A tryptophan sits on one helix of the target, a bacteriocin immunity protein from Lactobacillaceae, in a site that mixes greasy side chains with positively charged ones. What should a 94-residue minibinder offer such a surface?

The target sequence: MSIFKKNKKEELLKFKEEHPNLNDAEKNLILDTVKRINELKTSQDKEILAIIHSLRNLSIYGQLSKDGRILLKKLQRDQWLWGLLNSVVLHDGS

The starting binder: SEKERLEAIRAALKAMFDESEKHYEKTSAKAKEIAKQIVKMAAAADDGDEEEKKEIRQTTNYYILLQDHLDQIKGVMNDLRKMIRITEEAIAKA

The predicted pose of the binder on its target:
């Protein structure tokens, strides 16, 4: 379903602009992710999973800001819904 | 028929709910395990041991991530429950 695969590049850049209190690590993660999506070497879905993993690591090491936590929660919710839809589609024949 | 389509939608929503419930239970069990680990680490820690303090902080941050994820799953389950009720009402009228 494409409703959860909208332009994540634009969403990330908008989030960065709206949240100037993101720390340097978080800002760099966003910019690097956008760069890799633009290079078309990996899928957007893979890049979203990668930034989620990186933000979770920042949280574990105490380096995730309040706004970084907001971003992580938003991305995880969207990814969970996408995974849930895929699970149902993969099992429609049972 | 309209009723057959609505029943297929209800079945898909229930499958999504059931999958979410399984994930909630697994994540809840993990969070309980991590909580016990934190208590054990805190009871054994020497006040001057910075490496032990760091491990406790990192494990606590991981526990917080698990709690955030549980909240997100619960929110998705509540939304699915509402959609199922709406669909059941539509089936009754069909």
């Amino acid at each position: 379903m494409s409703i959860f695969k909208k332009n994540k590049k634009e969403e990330l850049l908008k989030f960065k602009e709206e949240h100037p209190n993101l720390n340097d690590a978080e800002k760099n993660l966003i910019l690097d992710t956008v760069k890799r999506i633009n290079e078309l070497k990996t899928s957007q879905d893979k890049e979203i999973l990668a930034i989620i993993h990186s933000l979770r690591n920042l949280s574990i090491y105490g380096q995730l800001s309040k706004d970084g936590r907001i971003l992580l929660k938003k991305l995880q919710r969207d990814q969970w819904l996408w995974g849930l839809l895929n699970s149902v589609v993969l099992h429609d024949g049972s | 028929s309209e009723k057959e389509r609505l029943e297929a939608i209800r079945a898909a929503l229930k499958a999504m709910f059931d999958e979410s419930e399984k994930h909630y239970e697994k994540t809840s069990a993990k969070a309980k395990e991590i909580a016990k680990q934190i208590v054990k680490m805190a009871a054994a820690a020497d006040d001057g041991d910075e490496e032990e303090k760091k491990e406790i902080r990192q494990t606590t941050n991981y526990y917080i991530l698990l709690q955030d994820h549980l909240d997100q799953i619960k929110g998705v389950m509540n939304d699915l429950r509402k959609m199922i009720r709406i669909t059941e009402e539509a089936i009754a009228k069909a």

All structures and outcomes here are model predictions, and none comes from an experiment. Every swap is made in the binder, and each variant is compared with the baseline, the best design so far.

## Positions 19, 20 and 64

What would you expect Glu19→Asp, Ser20→Asp and Ile64→Leu to do to binding? They are predicted to weaken it greatly.

On the binder's first helix, Glu19 rests against the target's Leu84 and Ser20 against its Trp80. Ile64, on the second, only grazes the target's Arg69. The variant cannot be placed reliably. Short, charged aspartates may suit that greasy patch poorly, but no swap is isolated.

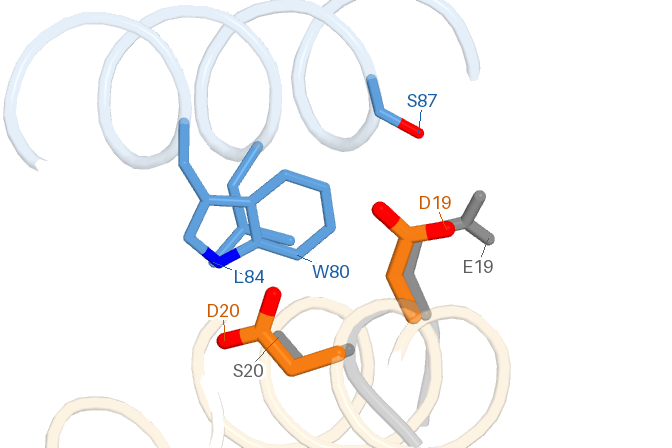
Glu19→Asp and Ser20→Asp laid onto the baseline pose, with old side chains gray, new ones orange, and target Trp80, Leu84 and Ser87 blue. Each close-up shows one of several predicted models, with close polar atoms joined by dashes; the text counts only contacts that most of the models share.

## Positions 19, 62 and 76

Gain, loss or no change from Glu19→Asp, Tyr62→Leu and Val76→Leu? A large predicted loss.

All three original residues meet hydrophobic target side chains: Glu19 meets Leu84, Tyr62 meets Ile60, and Val76 meets Trp80 and Leu81. No dependable complex emerges afterwards. Leucine is greasy too, so shape may matter, though Asp19 could also be responsible.

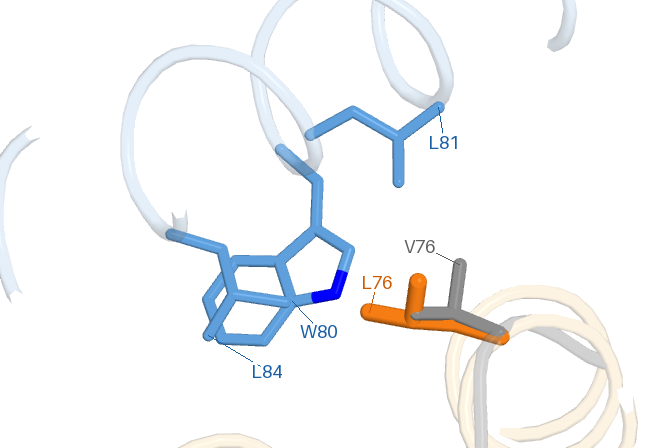
Val76→Leu laid onto the baseline pose, with target Trp80, Leu81 and Leu84.

## Positions 5, 18, 32 and 65

How is binding affected by Arg5→Glu, Asp18→Asn, Lys32→Val and Leu65→Asp? Negatively, the prediction says.

Only Leu65 has consistent target partners, Arg56, Ser59 and Ile60. The variant's placement is uncertain, but Asp65 is the natural suspect, since burying a charge means stripping away its water.

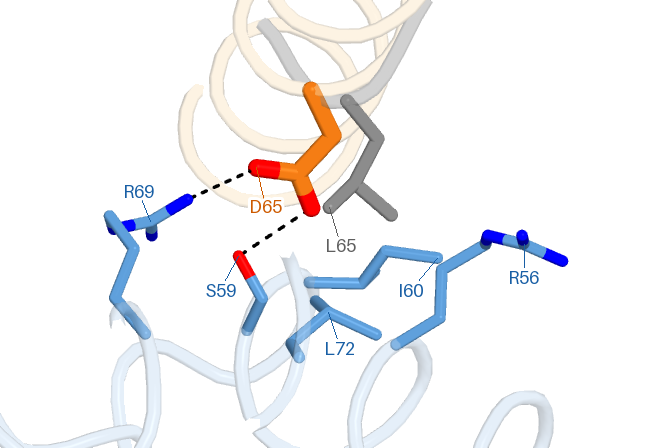
Leu65→Asp with target Arg56, Ser59 and Ile60.

## Positions 20, 35 and 37

What, if anything, should Ser20→Ala, Ala35→Gly and Gln37→Lys do to binding? They are expected to strengthen it, and all three enter the baseline.

Ala20 touches the target's Trp80 as serine did, while positions 35 and 37 stay out of the interface. Elsewhere, binder His69 gains contact with Trp80, and binder Gln72 shifts its packing from the target's Lys73 to Arg77. Alanine favors helices and suits an aromatic neighbor, but the credit cannot be divided.

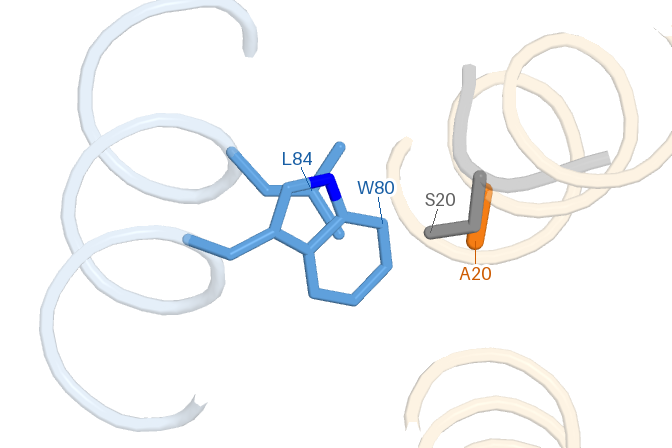
Ser20→Ala with target Trp80 and Leu84.

## Aspartate at 69

Is His69→Asp a gain, a loss or neither? A computed gain, and it is carried forward.

Histidine, on the second helix, simply leans on the target's Trp80. Aspartate keeps that contact and adds a salt bridge to the target's Arg56 and a hydrogen bond to its Gln76. These apparently outweigh what is lost: hydrogen bonds from binder His23 to Trp80 and from binder Asn61 to the target's Ser59 backbone, plus Gln72's contact with target Arg77.

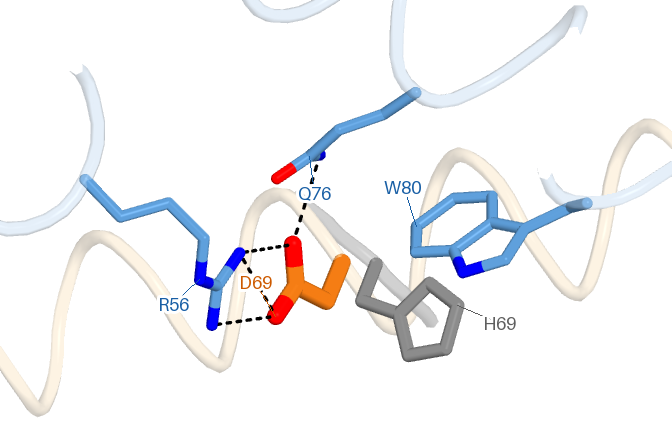
His69→Asp with target Arg56, Gln76 and Trp80.

## Serine at 12

How does Ala12→Ser affect binding? Hardly at all in the prediction, so alanine stays.

Either residue, on the first helix, just brushes the target's Val88. The added hydroxyl seems to find no partner at this edge of the site.

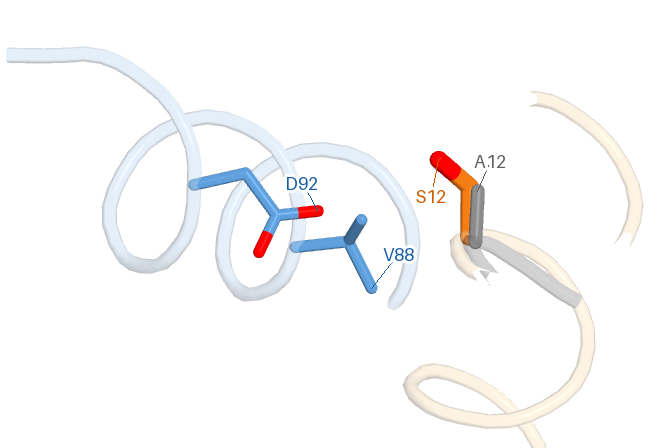
Ala12→Ser with target Val88 and Asp92.

## Positions 12, 61 and 65

What would you expect from Ala12→Pro, Asn61→Gln and Leu65→Ile? Much weaker predicted binding.

Pro12 still skims the target's Val88. Gln61 touches the target's Ile60 but loses asparagine's hydrogen bond to its backbone, while Ile65 keeps target Arg56 and Ser59 and adds Ile60. The missing bond may matter, and so may helix strain, since proline cannot donate a backbone hydrogen bond.

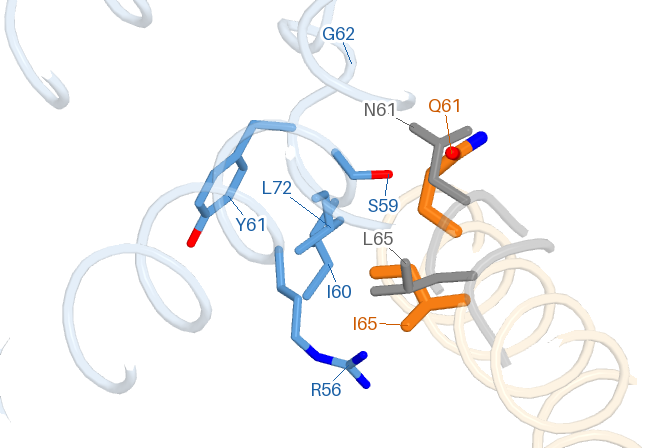
Leu65→Ile and Asn61→Gln with target Arg56, Ser59, Ile60 and Tyr61.

## Positions 66, 69, 73 and 79

Gain, loss or no change from Leu66→Arg, Asp69→Tyr, Ile73→Lys and Asp79→Glu? A heavy loss, as modelled.

Tyr69 merely touches the target's Gln76, giving up the salt bridge to its Arg56, and Arg66 loses leucine's faint contact with that arginine. Lys73 puts a charged residue against the target's Trp80, where isoleucine lay. Glu79, though still acidic, drops the bridge to target Arg77. The broken charge pairs are plausible causes.

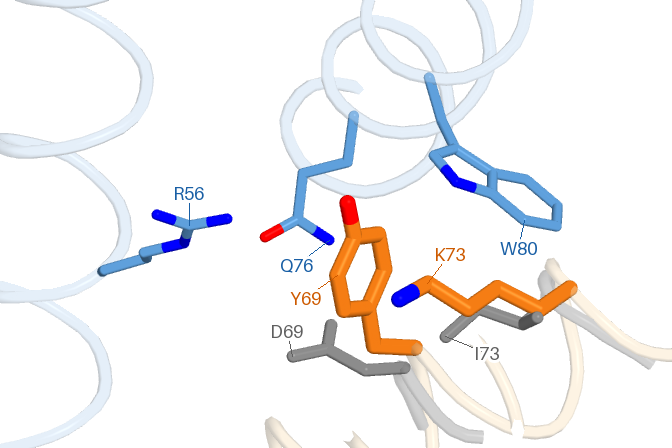
Asp69→Tyr and Ile73→Lys with target Arg56, Gln76 and Trp80.

## Histidine at 12

How is binding affected by Ala12→His? By the computation it isn't, really, and the baseline stands.

Histidine settles against the target's Val88, which alanine scarcely reaches, and hydrogen-bonds to its Asp92. Extra contacts need not help, perhaps because water competes well for polar groups at the rim.

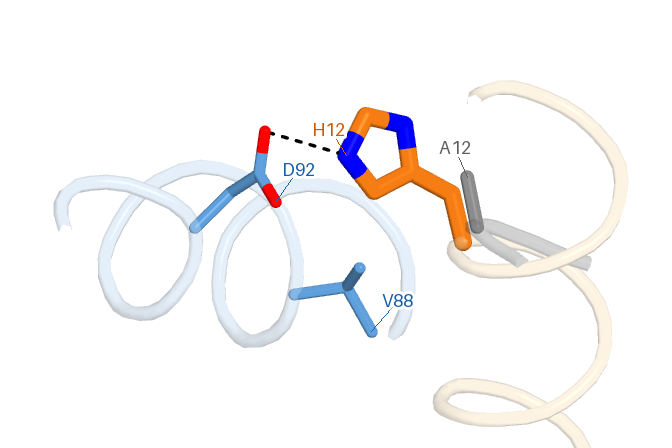
Ala12→His with target Val88 and Asp92.

## Positions 16, 65, 69 and 79

What should Met16→Val, Leu65→Trp, Asp69→Leu and Asp79→Ser do to binding? They are predicted to weaken it sharply.

In the baseline, Met16 spans the target's Leu84, Leu85 and Val88, Leu65 fits against its Arg56 and Ser59, and the aspartates pair with its Arg56 and Arg77. The variant has no trustworthy placement. Shorter reach, added bulk and lost charges could each contribute.

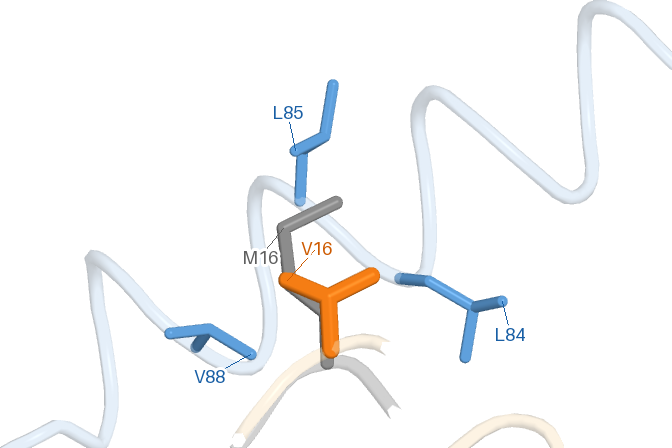
Met16→Val with target Leu84, Leu85 and Val88.

## Positions 65, 72 and 79

Do Leu65→Phe, Gln72→Arg and Asp79→Gly bring gain, loss or no change? A large computed loss.

Gln72 had hydrogen bonds to the target's Gln76 and Lys73 backbone; the new contacts are too uncertain to read. Adding arginine and removing aspartate makes the binder more positive opposite the target's Lys73 and Arg77, which may repel it. Phenylalanine may also crowd leucine's spot.

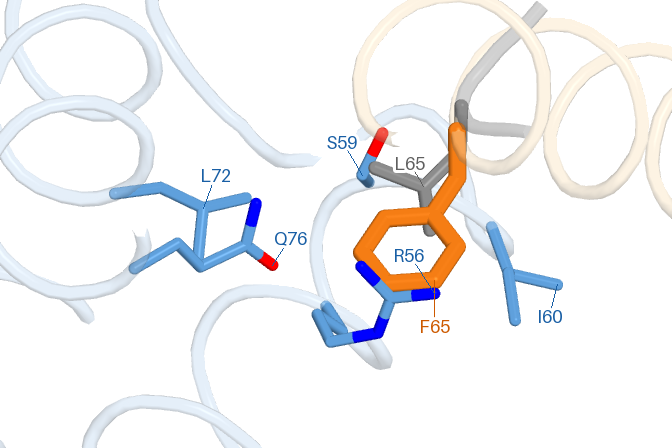
Leu65→Phe laid onto the baseline pose, with target Arg56, Ser59 and Ile60.

## Methionine at 58

How does binding respond to Gln58→Met? It is predicted to stay about the same, so glutamine remains.

Both side chains, on the second helix, lie against the target's Ile60 and Tyr61. Their similar length and flexibility may count for more here than polarity.

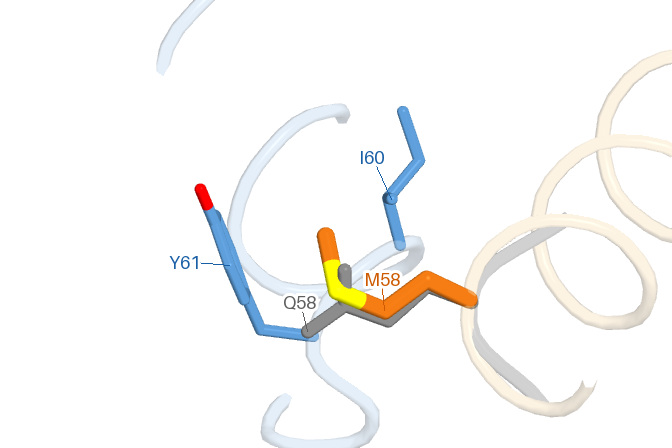
Gln58→Met with target Ile60 and Tyr61.

## Positions 19, 58 and 69

What do you expect of Glu19→Ala, Gln58→Arg and Asp69→Asn? Far weaker binding, as modelled.

Ala19 nearly loses the target's Leu84, and Arg58 keeps its Tyr61 but not Ile60. Asn69 still hydrogen-bonds to target Gln76, yet loses the Arg56 salt bridge and the Trp80 contact. Binder Asp68 gains a bridge to target Lys73 without rescuing the variant. Asparagine resembles an uncharged aspartate, so charge may matter at 69, though the other swaps cloud the comparison.

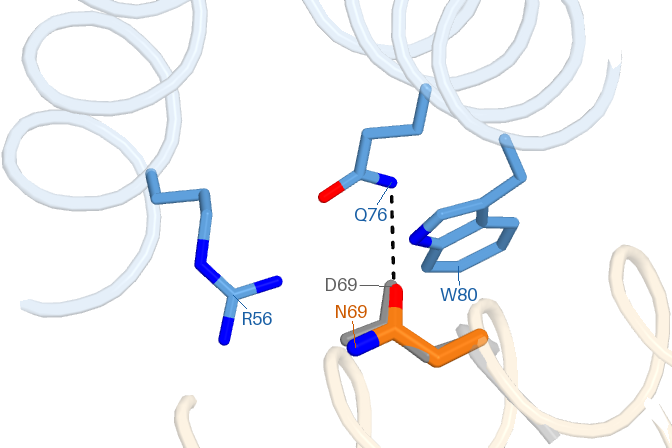
Asp69→Asn with target Arg56, Gln76 and Trp80.

## Tyrosine at 69

Gain, loss or no change from Asp69→Tyr alone? A large predicted loss.

Tyrosine contacts the target's Gln76 and Trp80 and even hydrogen-bonds to the tryptophan. But the salt bridge to target Arg56 goes, as does the one from binder Asp79 to target Arg77. Aromatic contact seems a poor trade for those pairs.

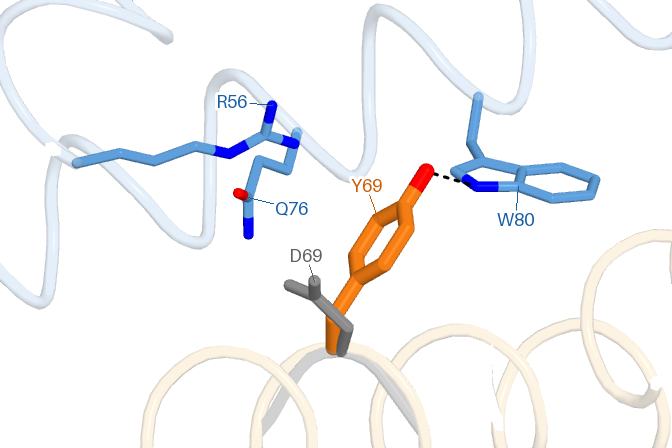
Asp69→Tyr with target Arg56, Gln76 and Trp80.

## Phenylalanine at 69

How is binding affected by Asp69→Phe? Negatively in the prediction, though less so than with tyrosine.

Of aspartate's target partners, phenylalanine keeps only Trp80. Binder His23 and Asn61 regain their hydrogen bonds to that tryptophan and the target's Ser59 backbone, which may soften the loss. Neither ring appears to replace the negative charge.

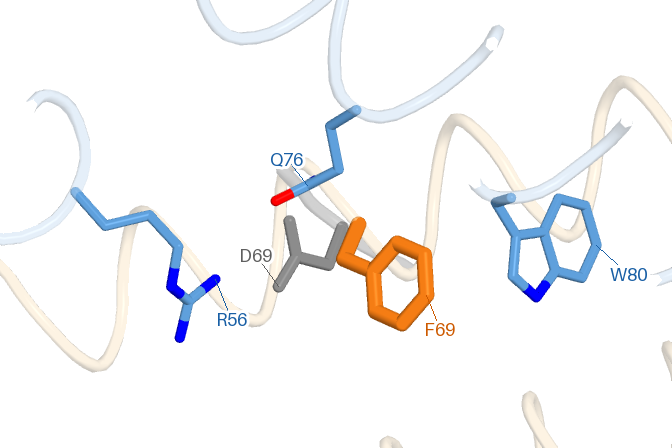
Asp69→Phe with target Arg56, Gln76 and Trp80.

## Positions 20, 58 and 69

What might Ala20→Met, Gln58→Met and Asp69→Tyr do together? They are expected to weaken binding greatly.

Ala20 touches the target's Leu84 in this baseline, and methionine adds its Trp80. Met58 keeps glutamine's partners, while Tyr69 again meets target Gln76 and Trp80 without bridging to Arg56. Tyrosine alone does comparable harm, so it is the likely cause.

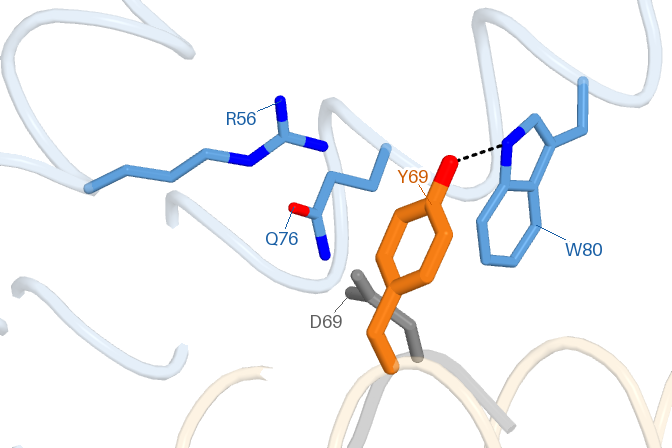
Asp69→Tyr in this variant, with target Arg56, Gln76 and Trp80.

## Positions 20, 23, 68 and 72

Gain, loss or no change from Ala20→Ser, His23→Gln, Asp68→Glu and Gln72→Met? A predicted gain, and all four join the baseline.

Position 20 shifts from the target's Leu84 to its Trp80, and Gln23 reaches that ring where histidine had no stable contact. The longer Glu68 bridges to both target Arg69 and Lys73, where aspartate bridged only to Arg69. Met72 gives up glutamine's hydrogen bonds and lies along the target's Gln76, Arg77 and Trp80.

Elsewhere, binder Asn61 recovers its bond to the target's Ser59 backbone, Val76 gains target Arg77, and Asp69 loses its bond to target Gln76. Fuller enclosure of the tryptophan and better charge pairing are reasonable explanations, but no swap can be credited alone.

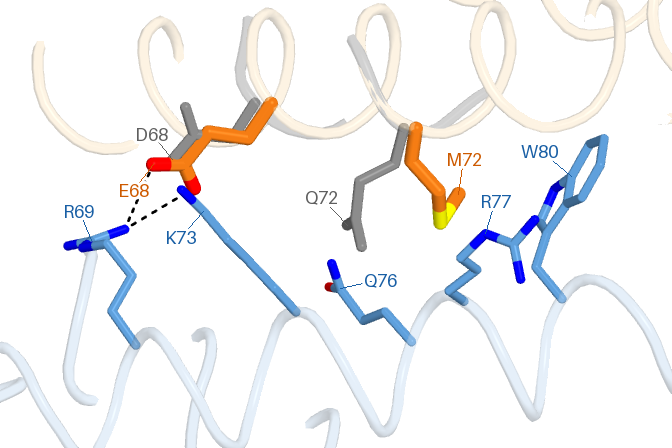
Gln72→Met and Asp68→Glu with target Arg69, Lys73, Gln76, Arg77 and Trp80.

## Phenylalanine at 76

How does Val76→Phe affect binding? Negatively, as computed.

Valine nestles among the target's Arg77, Trp80 and Leu81. Phenylalanine instead meets its Gln76 and Trp80, and the binder sits differently on the target. The ring is probably too large for valine's niche.

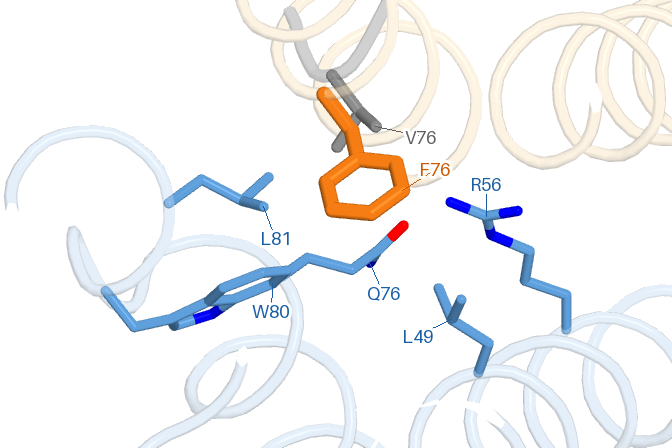
Val76→Phe with the baseline binder laid onto the new pose, showing target Gln76, Trp80 and Leu81.

## Positions 58, 65, 68 and 76

What would you expect from Gln58→Trp, Leu65→Gln, Glu68→Met and Val76→Phe? Predicted binding is much weaker.

Each position gives up something on the target: Trp58 loses Ile60, Gln65 loses Ser59 and Ile60, Met68 touches Arg69 but forms no salt bridge, and Phe76 loses Leu81. Binder Ser20 also leaves target Trp80, and Asn61's bond to target Ser59 breaks. The damage is probably shared.

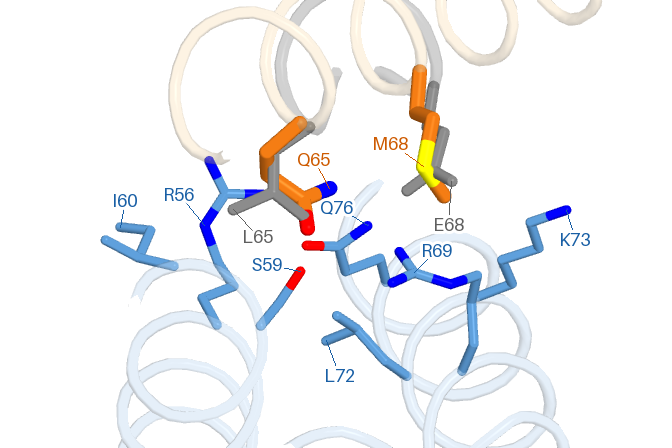
Leu65→Gln and Glu68→Met with target Arg56, Ser59, Ile60, Arg69 and Lys73.

## What does this target want?

The best design overall is predicted to bind far better than the start. It carries His23→Gln, Ala35→Gly, Gln37→Lys, Asp68→Glu, His69→Asp and Gln72→Met, with position 20 back at serine.

Its sequence: SEKERLEAIRAALKAMFDESEKQYEKTSAKAKEIGKKIVKMAAAADDGDEEEKKEIRQTTNYYILLQEDLDMIKGVMNDLRKMIRITEEAIAKA

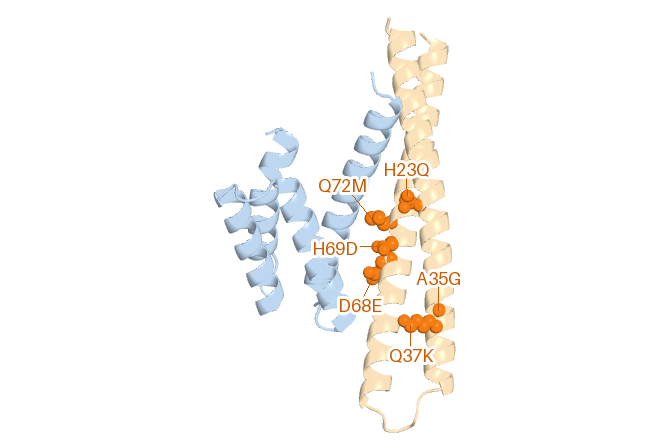
The whole final complex, target pale blue and binder pale orange, with side chains that differ from the start as orange spheres.

The predictions favor acids along the binder's second helix, facing the target's positive charges: Asp69 to Arg56, Glu68 to Arg69 and Lys73, and Asp79 to Arg77. Asp69 has the clearest support, beating histidine, tyrosine and phenylalanine in single swaps.

They also favor surrounding the target's Trp80 with uncharged side chains: a small one at binder position 20, glutamine at 23, and hydrophobic Met72, Ile73 and compact Val76. On one flank, binder Ala15, Met16 and Glu19 cover the target's greasy Leu84, Leu85 and Val88. On the other, binder Gln58, Tyr62 and Leu65 gather around the target's Ile60, while Asn61 hydrogen-bonds to the backbone there. Most of these preferences rest on contacts and combined swaps, so they are less certain.

Serine or histidine at 12 and methionine at 58 make little predicted difference. The predictions disfavor aromatic rings at 69 and phenylalanine at 76 and, more tentatively, replacing Leu65 or Asp79, shortening Met16 or Glu19, and putting proline in the first helix.